# Designing a minibinder against a bacterial DUF4252 domain-containing protein

How can a small protein cover a broad, oily surface while also suiting the polar groups around its rim? That is the problem posed by this site on a bacterial DUF4252 domain-containing protein, where strands rich in valine and isoleucine lie between helices and aspartate-bearing loops.

Target sequence: MALAAVISAPAVRAGELDAVFNEFKNRPNVEYVKVPKWLVKLGGLSADIGAEPLAGKVEGVKVLSMSDASKADKARFDNRFSKAASSLDEMLRVNDGGDKVTILTRKDGDKYRNIYILATDSSQCTLVEISGKFTADDIREMVNKND

Starting binder: DDDEEEALIIIAFILSILRAFGIDNDFLFRQLRKVLRKYFYPDPDDGTITFTNPKGKLEFRIDSDGRLYIRR

The 72-residue binder meets the site mainly through its first and second helices. Each variant is built on the running best, and its edits carry forward only if it improves on that design. All structures and outcomes here come from computed models of the complex, with nothing measured in a laboratory.

1. What does F27N+N53S+R72K do to the starting design? Predicted affinity holds level, so the start remains the running best. Binder F27 lies across target A119, T120, D121, Q124 and C125. The smaller N27 gives up most of that cover but hydrogen-bonds to target S65 and Q124, while binder N25 loses its bonds to target S65 and T126. Binder K72 reaches target N144, and position 53 stays off the interface. Gains and losses may cancel.

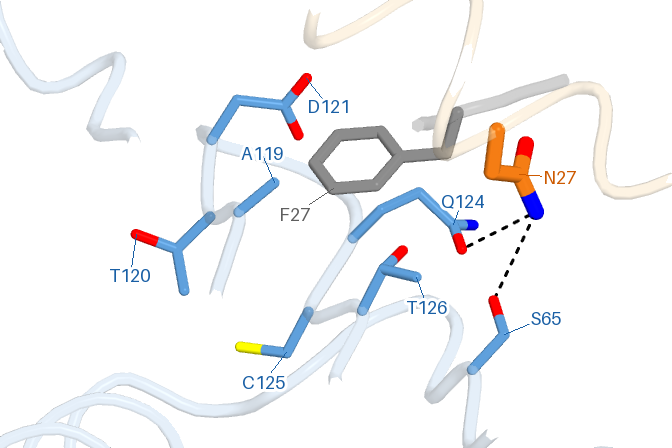
F27N beside target S65, A119, D121 and Q124, with the old side chain gray, the new one orange and target residues blue. Each close-up shows one of several predicted models, with close polar atoms joined by dashes; the text goes by what most predictions agree on, which may be fewer bonds.

2. How does E6I+A12G+I17L+A20P fare? Predicted affinity falls. The binder shifts, and its I6 touches more of the target but cannot make glutamate's hydrogen bond to target Y112. Binder positions 12 and 17 let go of target V143, I130 and M142. Glycine and proline both tend to destabilize helices, so a disturbed first helix is a plausible cause.

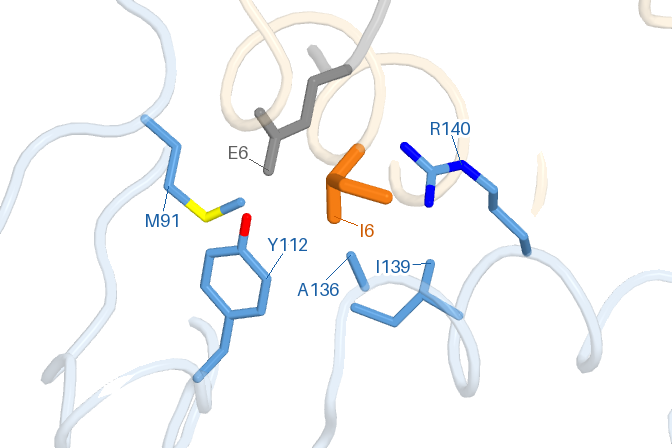
E6I among target M91, Y112, A136, I139 and R140.

3. What follows from I9V+A20P+L28Q+K38S? Predicted affinity falls steeply. The binder cannot be placed reliably, leaving no new contacts to read. Previously its I9 rested on target R140 and its L28 on target I117 and T126. A polar group in that leucine's place could be costly, as could proline in the first helix.

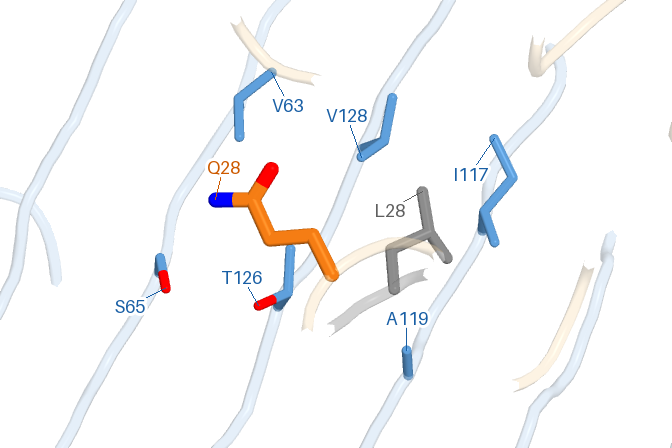
The site of L28Q, with target V63, I117, A119, T126 and V128.

4. Where does A20L+L28M+Q31F lead? To a fall in predicted affinity. Binder L20 finds target G43 and I49, and M28 keeps leucine's partners while adding target A119. However, binder Q31 hydrogen-bonds to target D99 and the backbone of T120, and phenylalanine covers both without bonding to either. The extra packing may not repay that loss.

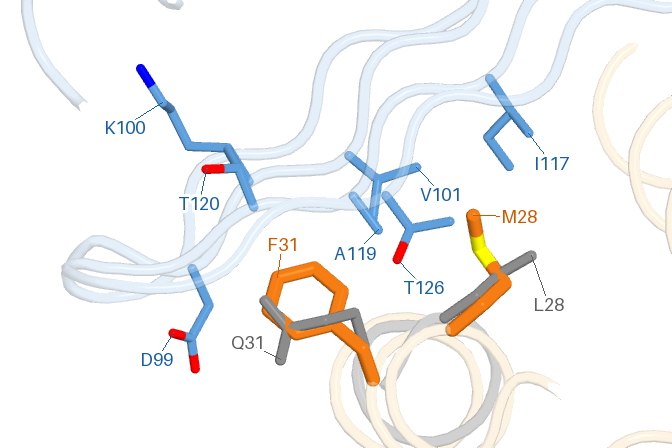
Q31F and L28M near target D99, V101, I117, T120 and T126.

5. And what of D2E+A20R+D43E? Predicted affinity rises, and this variant becomes the running best. Binder A20 only grazes target A51, whereas R20 lies against target I49, presumably using the long carbon stretch of its side chain. Binder positions 2 and 43 make no lasting contact before or after. That points toward A20R, though the edits are not tested separately.

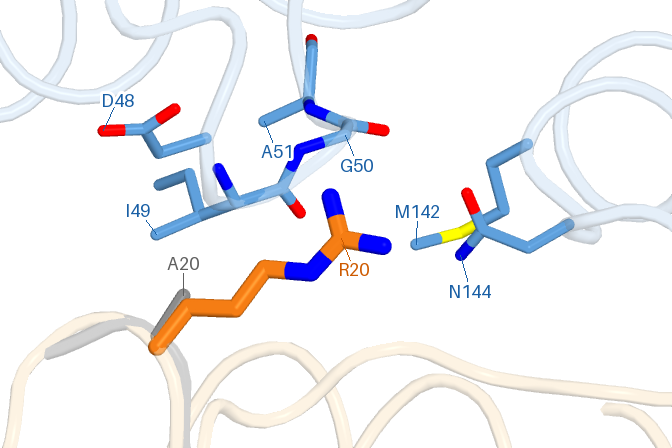
A20R with target D48, I49, G50 and A51.

6. What happens with E6L+S16N+V35W? The variant's predicted affinity falls. Binder L6 keeps target M91 but loses the hydrogen bond to Y112, and binder N16 merely brushes the target. Binder W35 trades valine's contacts with target D99 and V101 for L92, retaining V94. Binder Q31 also loses its bond to target D99, suggesting that the bulky ring unsettles its neighbors.

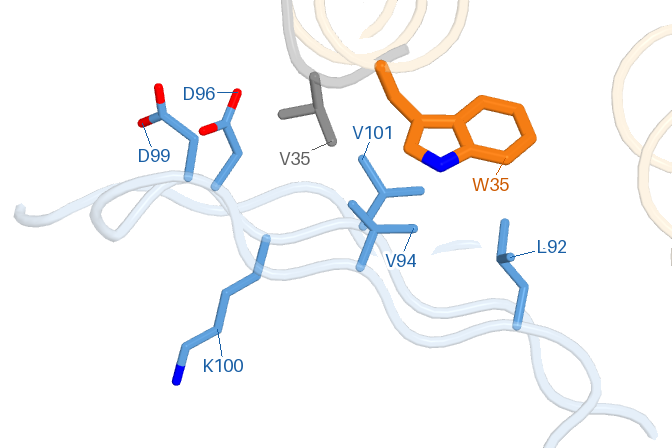
V35W beside target L92, V94, D99 and V101.

7. How does I23V+F27L+L32Q+L68M compare? Predicted affinity falls a long way. Binder L32 sits on target V101 and I117, while Q32 has no stable partner, probably because an amide suits that oily patch poorly. Binder M68 also lacks L68's backbone hydrogen bond to target N144, and binder V23 no longer reaches target V33. Leucine at binder position 27 preserves the ring's contacts.

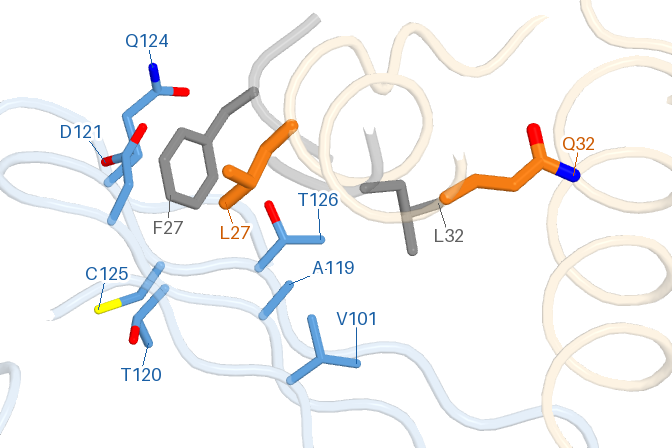
F27L and L32Q with target V101, A119, D121 and Q124.

8. What is the effect of F13L+F21L+R67P? Here predicted affinity falls. Both binder leucines cover less than the rings they replace: L13 loses target I115, I130 and F134, and L21 loses target L39 and G43. Underfilled hydrophobic space is one reading. Proline may also distort the binder's third strand, where R67 makes only glancing contact.

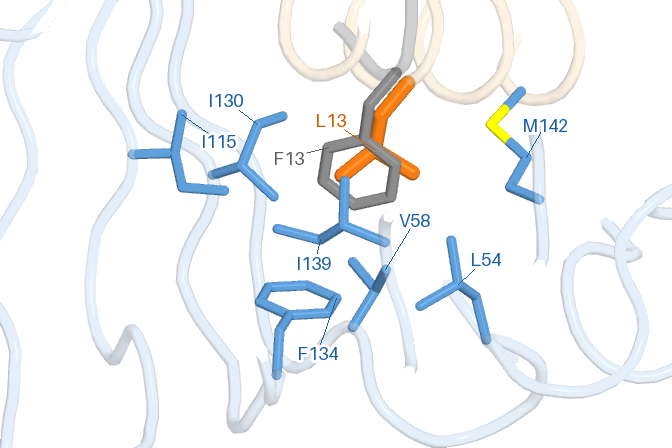
F13L among target L54, I115, I130, F134, I139 and M142.

9. What comes of F27T+Q31Y+L68I? A large fall in predicted affinity. Binder Y31 hydrogen-bonds to target D99, D121 and Q124, yet binder T27 retains only target Q124, and binder I68 parts from target V143 and N144. Since variant 1 tolerates a small polar residue at 27, losing that ring seems insufficient as an explanation. The lost strand contact or tyrosine's bulk may contribute.

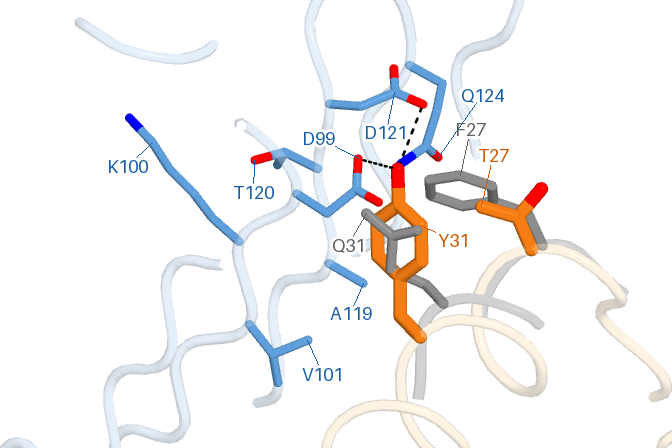
Q31Y and F27T near target D99, A119, T120, D121 and Q124.

10. How does the design respond to R20A+N25P+Q31P+V35I? Its predicted affinity falls sharply. The binder's new prolines remove N25's hydrogen bonds to target S65 and T126 and Q31's to target D99 and T120. P31 probably also bends the second helix, and the binder moves on the site. Its A20 still touches target I49, and its I35 keeps valine's partners, making the prolines the likelier cause.

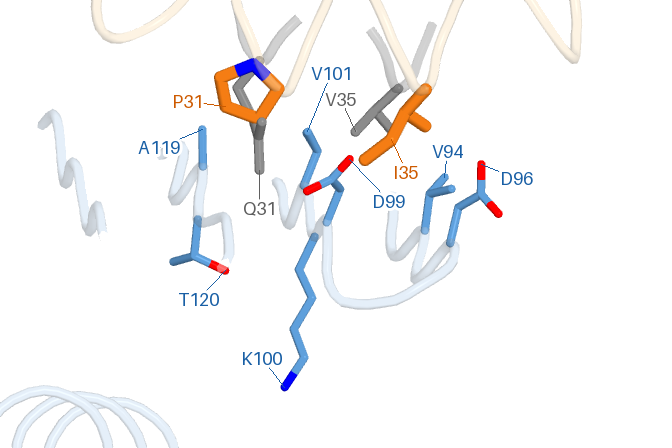
Q31P and V35I beside target V94, D99, V101 and T120.

11. What about R20Q+I23M+L28E+K34E? Predicted affinity falls heavily. Binder K34 forms a salt bridge with target D99, which reversing the charge removes. Binder E28 hydrogen-bonds to target S65 but brings a carboxylate against target V63, where shedding water is likely costly. The binder repositions, with its Q20 now bonding to the backbone of target G43 and its M23 holding target V33 but losing V63.

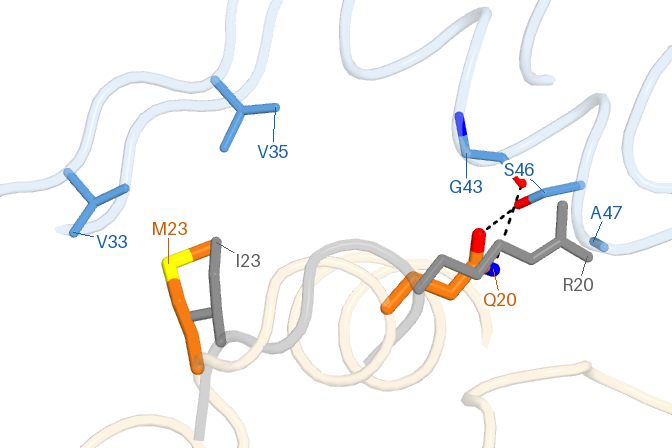
R20Q and I23M near target V33, G43 and A47, with the old binder overlaid on the new pose.

12. Which way does F27Y+V35E+R67E move the prediction? Predicted affinity falls. Binder Y27 preserves the ring's packing and adds hydrogen bonding to target D121. Binder E35, though, places negative charge near target D96 and D99, and binder Q31 loses hold of that same D99. Repulsion plausibly outweighs the added bonding. Binder E67 makes no lasting contact.

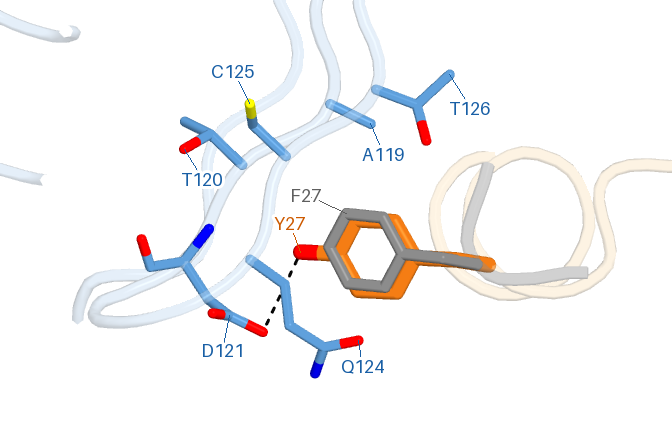
F27Y with target A119, T120, D121, Q124 and C125.

13. What does I9F+I11F+F27N bring? A fall in predicted affinity. The binder's new rings add contacts, F9 with target V143 and F11 with target I117. As in variant 1, binder N25 loses its hydrogen bonds, but this time N27 makes none in return. That uncompensated loss, or crowding by the rings, could account for the difference.

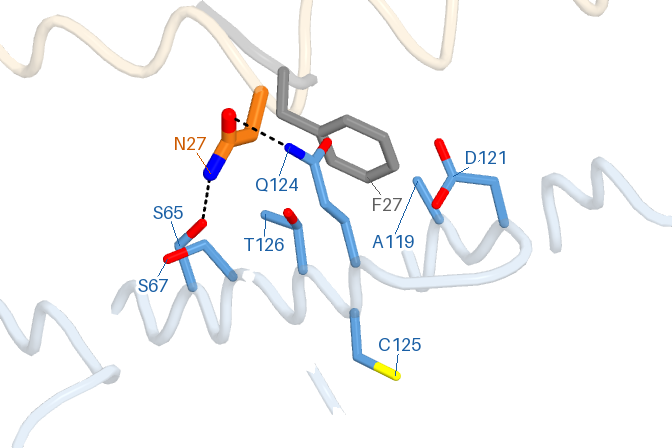
F27N near target S65, D121, Q124 and T126.

14. How does E6R+F13Y+I23M turn out? Predicted affinity is about unchanged, and the edits are not kept. The binder settles differently, its R6 bonding to target Y112 while approaching the like charge of target R140. Binder Y13 touches only target A51 and M142, and binder M23 loses contact. A new salt bridge from binder D3 to target K107 may help offset the lost packing.

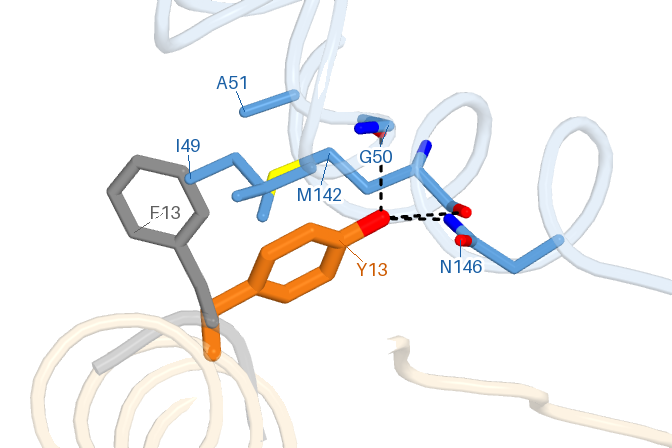
F13Y beside target I49, A51 and M142, with the old binder overlaid on the new pose.

15. What results from L28S+L32M+L68A? Predicted affinity falls below that of the running best. Binder S28 touches target T126 but lacks leucine's light contact with target I117, A119 and V128. Binder M32 keeps target I117 and loses V101, while binder A68 keeps target V143 without the backbone bond to N144. Thinner hydrophobic cover and a looser strand may both matter.

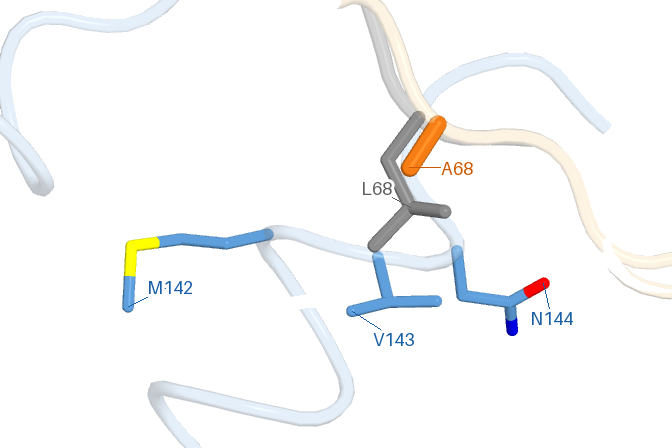
L68A with target M142, V143 and N144.

16. Where does I11K+L68I+Y69S+R71Y leave the design? Predicted affinity falls drastically. No dependable arrangement of the complex emerges, so only the old contacts offer clues. Binder I11 rests on target I103, an unpromising partner for charged lysine. Binder L68 and Y69 lie along target V143, N144 and N146, and replacing them may loosen that edge too.

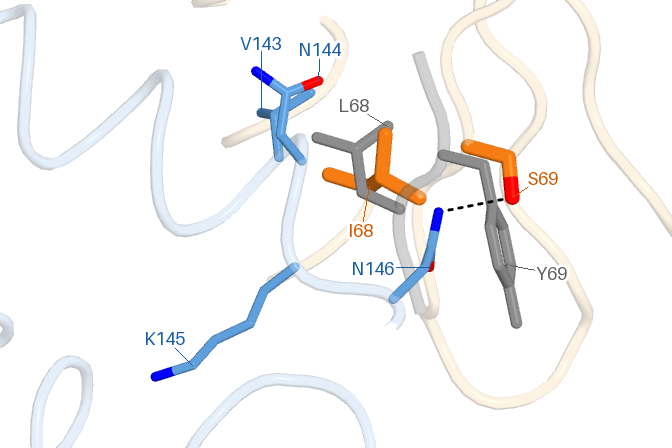
The sites of L68I and Y69S, with target V143, N144, K145 and N146.

17. How does E6M+F13Y+F21H+N25F perform? Predicted affinity rises, making this the running best. Binder M6 leaves target M91 and Y112 for A136, I139 and R140, a helical surface that should suit a flexible, nonpolar chain. Binder Y13 keeps target L54 and M142 and exchanges its other partners for target A51 and V58. Meanwhile, binder H21 retains only target V35 and L39, and binder F25 gives up asparagine's hydrogen bonds without finding a partner. These mixed contacts do not clearly explain the gain.

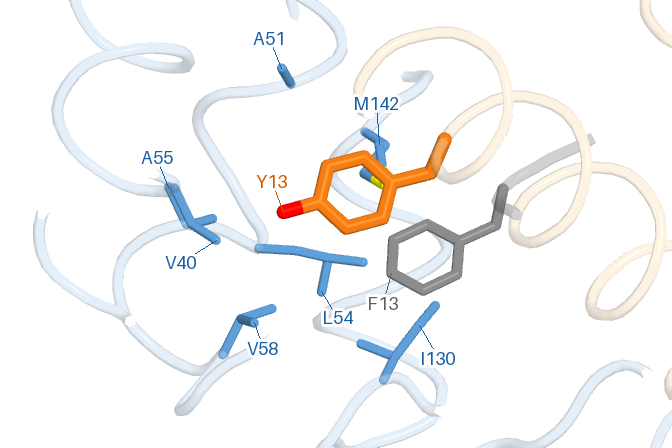
F13Y among target A51, L54, V58, I130 and M142.

18. What does K57N+Y69R+I70V change? Predicted affinity rises, and the edits join the running best. Binder V70 keeps target V143 and swaps M142 for N146. Binder R69 only skims target D48, where tyrosine sits more closely, and binder position 57 stays out of contact. Farther away, binder E4, M6 and A7 gain packing around target M91 and L92, so the benefit may be indirect.

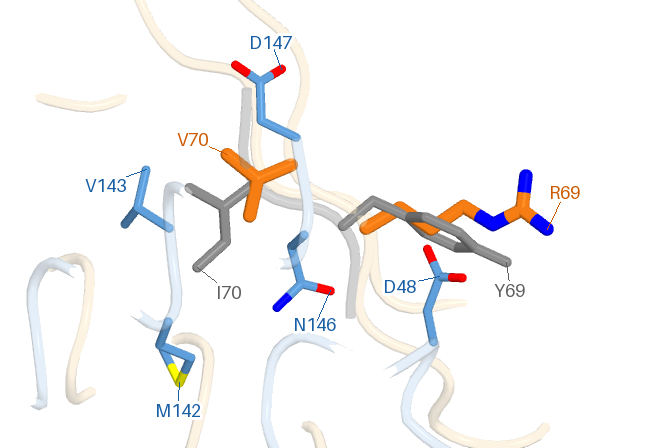
I70V and Y69R near target D48, M142, V143 and N146.

Variant 18 is the best design overall, with a confidently modelled interface and predicted affinity far above the start. It carries D2E+E6M+F13Y+A20R+F21H+N25F+D43E+K57N+Y69R+I70V.

Final sequence: DEDEEMALIIIAYILSILRRHGIDFDFLFRQLRKVLRKYFYPEPDDGTITFTNPKGNLEFRIDSDGRLRVRR

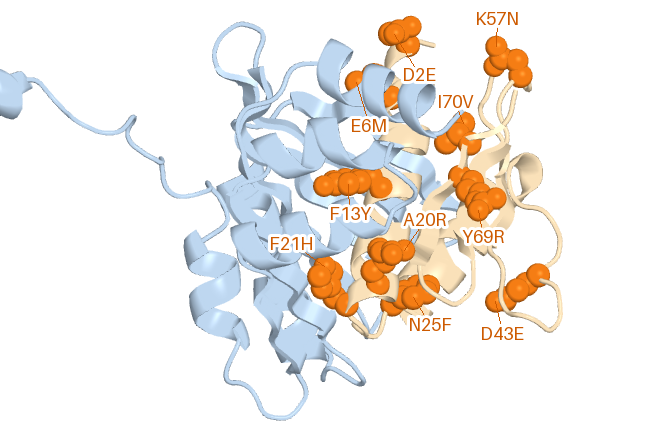
The final complex, with the target pale blue, the binder pale orange and side chains that differ from the start as orange spheres.

What, then, does this target want? Because edits always arrive in groups, preferences at single positions are inferences. The predictions favor a hydrophobic center, with binder I10, I11, I14, L28, L32 and V35 covering the target's strands. Around it, the best design places methionine at 6 against target A136 and I139, an aromatic ring at 13 between target L54 and M142, and arginine at 20 beside target A47.

At the acidic rim, the predictions favor binder Q31 for hydrogen bonding and K34 for a salt bridge, both with target D99. Binder F27 covers the target's D121 loop, although asparagine is tolerated in one setting. Binder L68 and V70 supply aliphatic packing against target M142 and V143, and every variant that replaces L68 loses predicted affinity.

The predictions disfavor proline in the binder's helices, polar or charged residues at its positions 11, 28 and 32, large rings at 31 and 35, and negative charge at 34 or 35, facing the target's aspartates. Added contacts alone are a poor guide: what they displace matters too.